The target is a ribosomal RNA methyltransferase FtsJ domain-containing protein from Oceanospirillales, or possibly one domain of it. Its site spans a helix, neighbouring strands and loops, mixing hydrophobic and charged side chains.

Target sequence: MQAADLGAAPGGWTWQLVQRGMYVYAIDNGPMDTPLMKTGQIDHLKEDGFTWEPPQRLDWLVCDIVDKPVRVLAMVERWLVRKWCKEAIFNLKLPMKKRWDEVTRCLTALDETLAKAGVQANVSCRHLYHDREEVTVHVRIKD

Starting minibinder, 67 residues: MTLIELGVKLLIIFKMSQATINQFIREFEEIEKEWAENGDTEENIDELFDMAFEIFFKVIDEEDRAQ

Folding the sequences together gives this model.
Amino acid sequence: MQAADLGAAPGGWTWQLVQRGMYVYAIDNGPMDTPLMKTGQIDHLKEDGFTWEPPQRLDWLVCDIVDKPVRVLAMVERWLVRKWCKEAIFNLKLPMKKRWDEVTRCLTALDETLAKAGVQANVSCRHLYHDREEVTVHVRIKD
Amino acid sequence: MTLIELGVKLLIIFKMSQATINQFIREFEEIEKEWAENGDTEENIDELFDMAFEIFFKVIDEEDRAQ
Repeated sequence: MQAADLGAAPGGWTWQLVQRGMYVYAIDNGPMDTPLMKTGQIDHLKEDGFTWEPPQRLDWLVCDIVDKPVRVLAMVERWLVRKWCKEAIFNLKLPMKKRWDEVTRCLTALDETLAKAGVQANVSCRHLYHDREEVTVHVRIKD
Repeated sequence: MTLIELGVKLLIIFKMSQATINQFIREFEEIEKEWAENGDTEENIDELFDMAFEIFFKVIDEEDRAQ
């Protein structure tokens, strides 16, 4: 299996993907953890995660880029609509104020975008780290 | 769309159980009743929305733990 990790450095999520036997395109301008790079399962590319395109359809997209939720969401939606991945996990960093407004707006927009594109998918969302203002979204395309 | 209706729609999209949806409705209705007693100030409205966030993810987390 093959994956892309957008905003990969220093390699927390990349490490999880490697442990599952995946080959990983690690997209970040920052340095990757040295033991991780020695696995031989990583192609570290100093590219812009918002513009980089995979060479073929991957099994996984994971994204931990810190930016405005609308910008991260638009990028992940492009991957899903164009079917550049089969599954995606990504974080949305929420504002301290209006967390409900932002999270519901993002999740509703995602559902509407996938529906308009005819992409059938299972979507879930979790608030995994209760001391952080971020939620984690999982999408699995049904094809 | 009301706060309850929006939360329920998302729980359905996430394919959460009917029990989880019902728990969200029940818990949020209790908070909404308390909010109504405190009036419609901007601070009270913001607090109600923040409680919606907390209840929403709490009931999801509880379903995860039950599996």

All structures and binding outcomes here are computed predictions, not measurements. Each step makes replacements in the reference, the best design so far. Residues numbered up to 67 below are the binder's, and higher numbers are the target's.

## Step 1: F56L

F56, in binder helix 3, rests against target W100. Is F56L predicted to bind better, worse or equivalently?

Result: Far worse. No reliable bound pose emerges. Leucine may cover too little of the tryptophan ring.

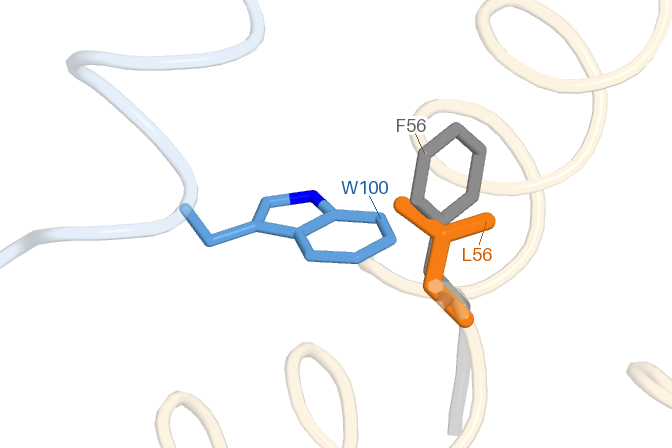
F56L beside target W100, with the old side chain gray, the new one orange and target residues blue. Here and below, any dashes link polar atoms that lie close in one sampled model; the description keeps to bonds found in a majority of the models.

## Step 2: F14Y and F53L

F14, in helix 1, touches target L107, V123, S124 and C125. F53, in helix 3, touches L94, R99, W100, V103, H127 and V135. If we make F14Y and F53L, do we lose predicted affinity?

Result: Yes, it falls sharply. The binder cannot be placed confidently, and neither replacement can be blamed alone.

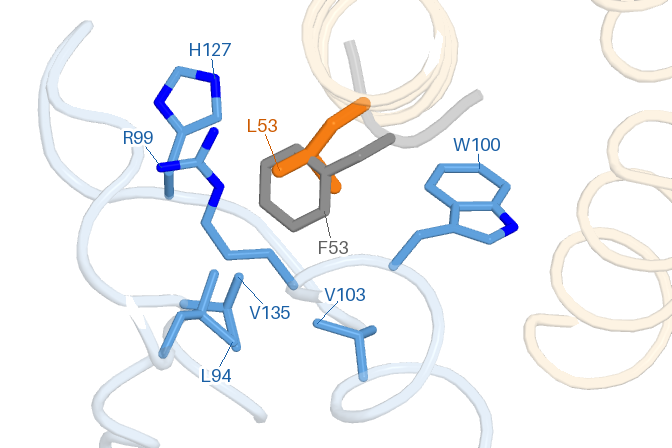
F53L among target L94, R99, W100, V103, H127 and V135.

## Step 3: F56I

Does F56I, putting a branched aliphatic chain where the ring meets target W100, help or harm modelled binding?

Result: It harms it greatly, leaving the pose uncertain. Hydrophobicity alone seems insufficient here.

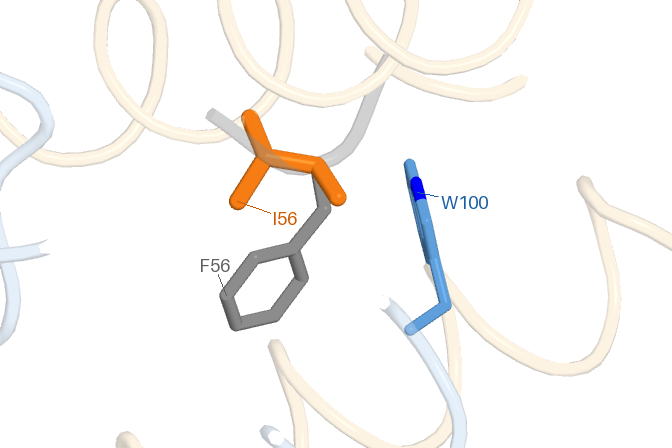
F56I beside target W100.

## Step 4: F56Y

F56Y adds a hydroxyl to the ring touching target W100. How does its predicted affinity compare?

Result: It falls far short of the reference, with no dependable pose. The position apparently needs a ring but cannot accommodate the hydroxyl.

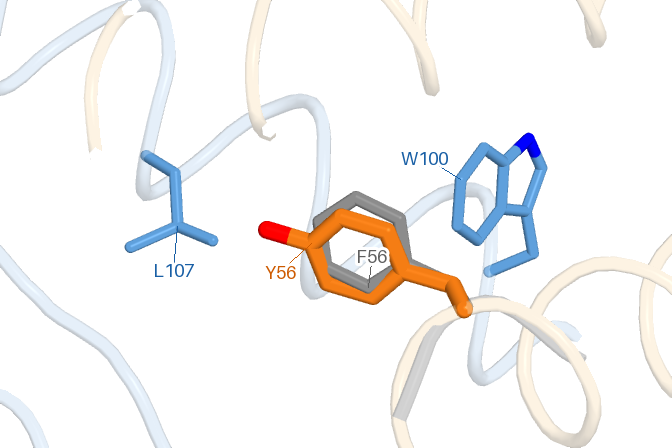
F56Y laid onto the earlier design's pose, near target W100 and L107.

## Step 5: F14L

F14 lies against target L107 and the strand residues V123, S124 and C125. How would F14L change modelled engagement?

Result: It strengthens it greatly, and this variant becomes the reference. L14 keeps the strand contacts and gives up L107. A smaller hydrophobic side chain probably sits more comfortably against the strand.

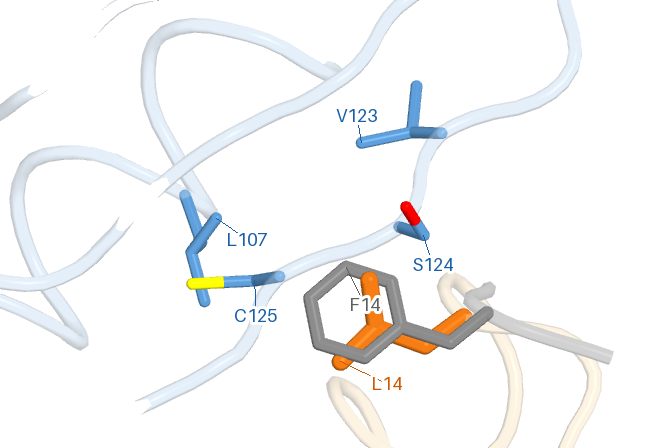
F14L with target L107, V123, S124 and C125.

## Step 6: I13F and F57V

I13, in helix 1, touches target D111. F57, in helix 3, touches V103, C125, R126, H127 and V135. Is the target expected to be bound less tightly after I13F and F57V?

Result: Yes, far less tightly, with no convincing complex. Valine may underfill the space or F13 may crowd the interface, but the effects are not separated.

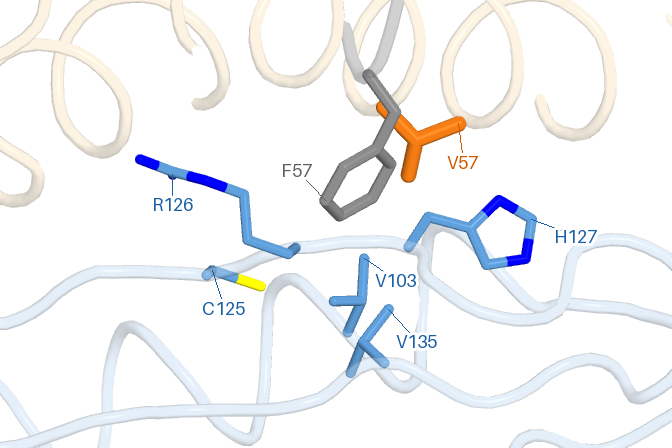
F57V with target V103, C125, R126, H127 and V135.

## Step 7: L14N and E54L

L14 covers target V123, S124 and C125, while E54, in helix 3, forms a salt bridge with R99. Do L14N and E54L give a better, worse or equivalent predicted binder?

Result: A far worse one. N14 touches S124 and hydrogen-bonds to R126 and the C125 backbone, while L54 scarcely reaches R99. The new bonds probably cannot repay the lost hydrophobic packing and charge pairing.

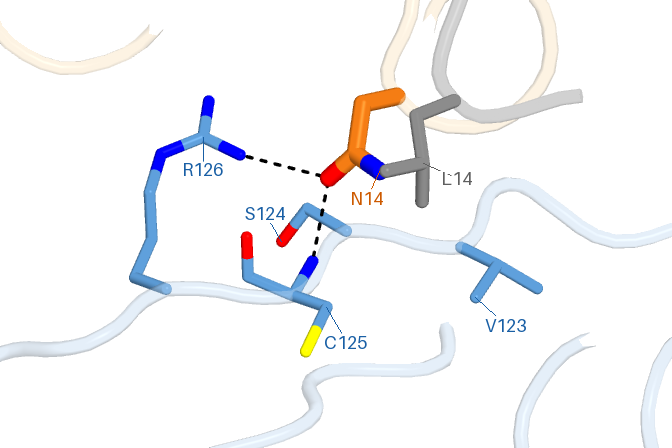
L14N with target V123, S124, C125 and R126.

## Step 8: I60Y

I60, in helix 3, leans on target R126. If we make I60Y, do we lose computed affinity?

Result: Yes, a great deal. No reliable pose remains to show why, though tyrosine may be too bulky.

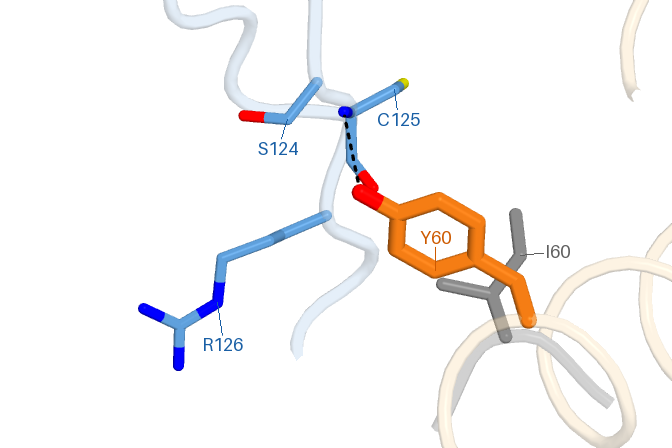
I60Y near target S124, C125 and R126.

## Step 9: F57M and D64S

F57 contacts target V103, C125, R126, H127 and V135, and D64, further along helix 3, forms a salt bridge with R126. Do F57M and D64S help or harm predicted binding?

Result: They harm it. M57 keeps all those partners except V103, S64 loses the bridge, and I60 parts from R126. Looser packing around R126 may outweigh gains elsewhere, including a bridge from E54 to target R132.

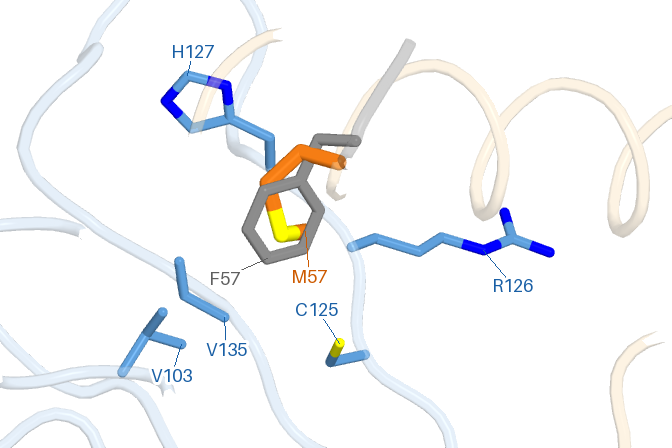
F57M with target V103, C125, R126, H127 and V135.

## Step 10: L14S

L14S puts a small polar residue where leucine meets target V123, S124 and C125. How does its expected affinity compare?

Result: It falls far below the reference, without a trustworthy pose. Serine likely offers the strand too little nonpolar surface.

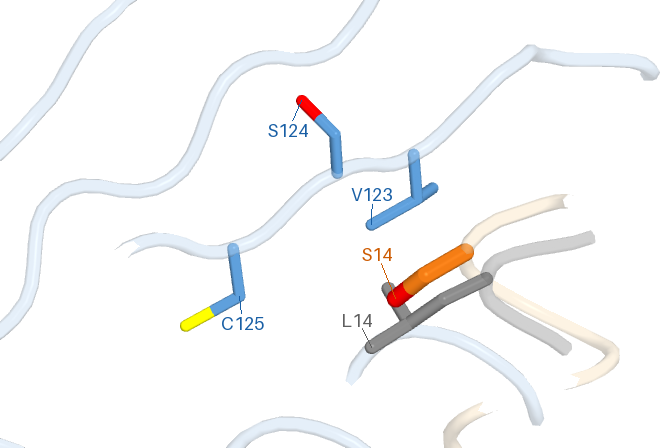
L14S with target V123, S124 and C125.

## Step 11: F53S

F53 nestles among target L94, R99, W100, V103, H127 and V135. How would F53S change predicted engagement?

Result: It weakens it severely, and the binder's placement becomes uncertain. Serine presumably leaves this largely hydrophobic pocket empty.

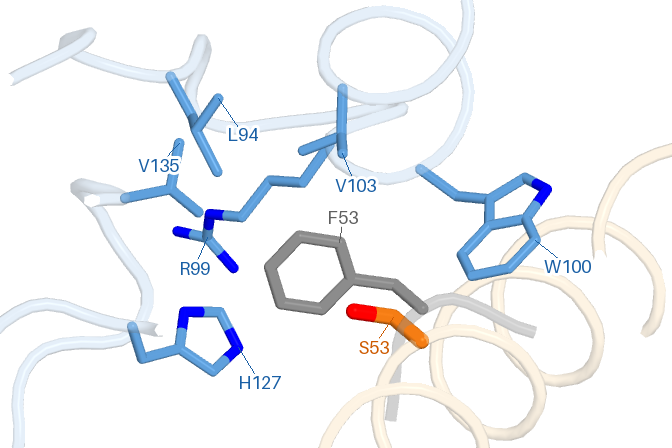
F53S among target L94, R99, W100, V103, H127 and V135.

## Step 12: L6Q

L6, in helix 1, touches target T104. Will modelled binding be less tight after L6Q?

Result: No, much tighter, and L6Q joins F14L in the reference. Q6 lies against target W100 and hydrogen-bonds to it, and binder L10 now reaches W100 too. This fuller grip on the tryptophan plausibly outweighs F57 losing touch with V103.

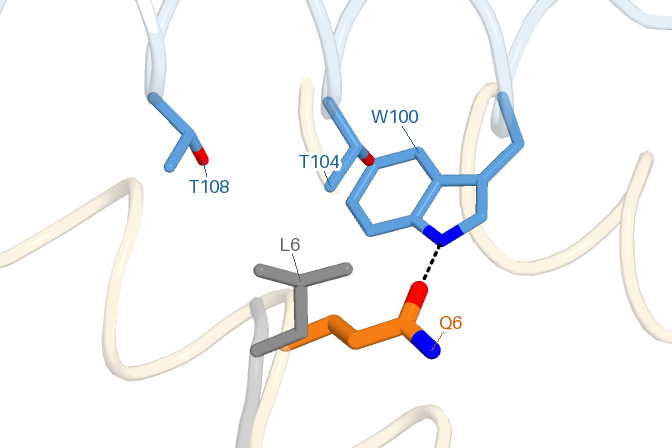
L6Q with target W100, T104 and T108.

## Step 13: D40G and F49K

D40, in a binder loop, has no lasting target contact. F49, in helix 3, touches W100 and D101. With D40G and F49K, is predicted binding better, worse or equivalent?

Result: Better, and both are carried forward. K49 keeps those contacts and adds a salt bridge to D101, while G40 remains uninvolved at the interface. Charge pairing is a plausible reason, but neither replacement is tested alone.

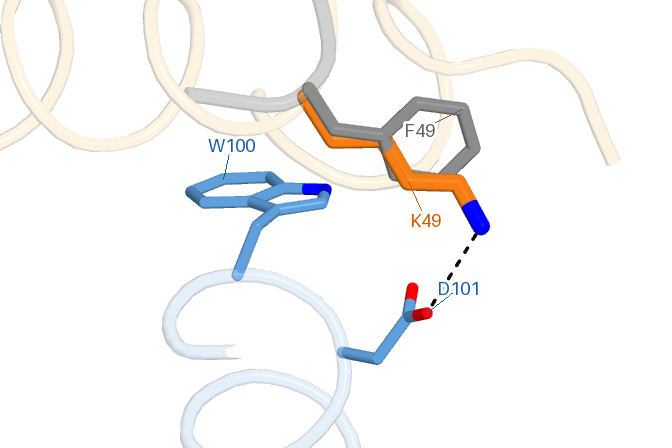
F49K with target W100 and D101.

## Step 14: E34K and A52Q

E34, in helix 2, makes no consistent target contact, and A52, in helix 3, touches W100. Do E34K and A52Q cost predicted affinity?

Result: No, it is about the same, and the reference stays. Q52 still touches W100 and K34 gains no steady partner, suggesting some tolerance at both positions.

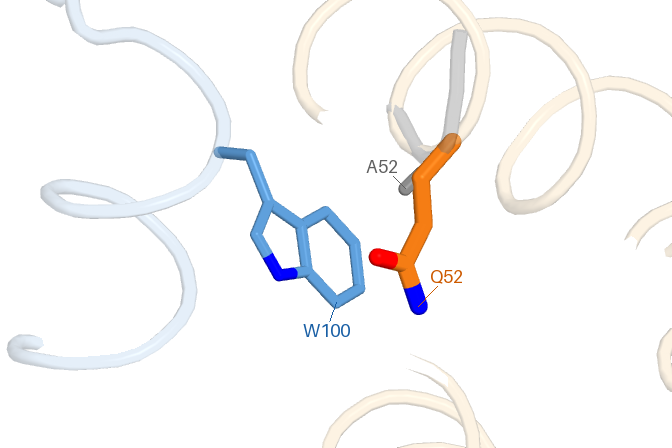
A52Q beside target W100.

## Step 15: L10S

L10, in helix 1, meets target W100, T104 and L107. Does L10S help or harm computed binding?

Result: Neither, really, so L10 stays. S10 only grazes T104 and L107, but binder L14 now reaches L107 and binder F24 reaches W100, which may compensate.

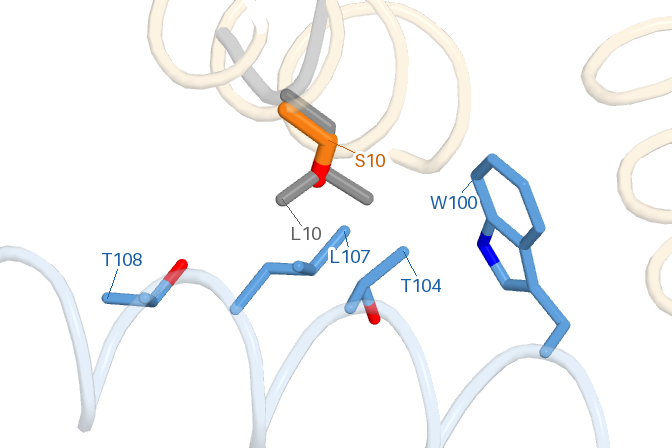
L10S with target W100, T104, L107 and T108.

## Step 16: I13Y

I13 rests on target D111. How does I13Y compare in predicted affinity?

Result: It matches the reference closely and is not kept. Y13 retains D111 and adds V123, and F57 regains V103, while L10 loses W100. These shifts may offset one another.

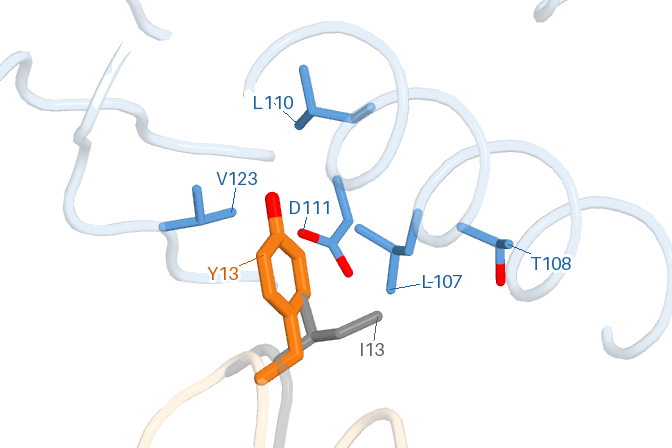
I13Y with target L107, T108, L110, D111 and V123.

## Step 17: F53I and D64N

F53 fills the pocket of target L94, R99, W100, V103, H127 and V135, and D64 pairs with R126. Is the target expected to be held less tightly after F53I and D64N?

Result: Yes, less tightly. I53 reaches only R99 and W100, and N64 has no stable partner. E54 also loses its bridge to R99, and I60 its contact with R126. Both poorer pocket filling and lost charge pairs may contribute.

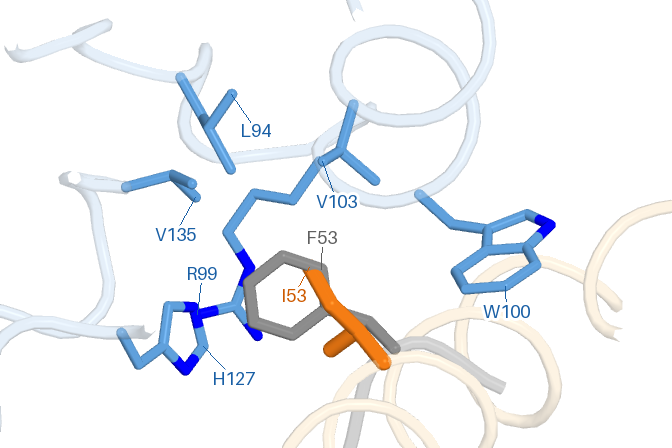
F53I among target L94, R99, W100, V103, H127 and V135.

## What the predictions favor

The best design carries L6Q, F14L, D40G and F49K. It is predicted to bind far better than the start, with a confidently modelled interface.

Final sequence: MTLIEQGVKLLIILKMSQATINQFIREFEEIEKEWAENGGTEENIDELKDMAFEIFFKVIDEEDRAQ

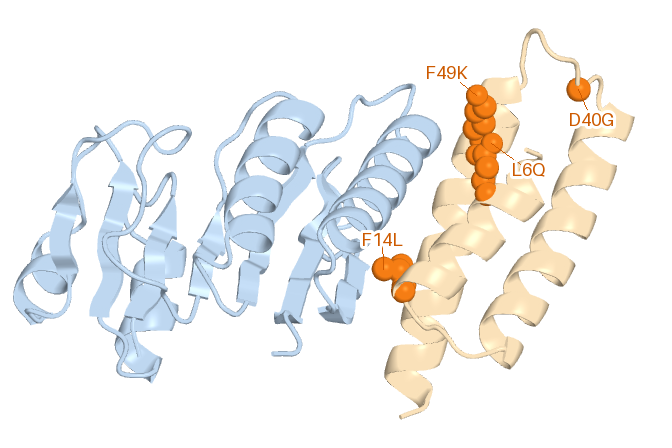
The final complex, with the target pale blue, the binder pale orange and side chains that differ from the start as orange spheres.

In binder helix 3, the predictions favor phenylalanine at 53 for the pocket, at 56 against target W100, and at 57 against the strands, although 57 is only varied in paired replacements. In helix 1, they favor a medium-sized hydrophobic residue, leucine, at 14, and a glutamine at 6 that hydrogen-bonds to W100.

Around this core, the favored design matches charges: binder D46 with target K98, D50 and E54 with R99, D64 with R126, and K49 with D101. None of these pairs is tested in isolation. Positions 10, 13 and 52 tolerate serine, tyrosine and glutamine respectively, without gain.

The predictions argue against shrinking F53 or F57, replacing F56 with an aliphatic residue or tyrosine, putting a polar or aromatic residue at 14, and enlarging I60 to tyrosine.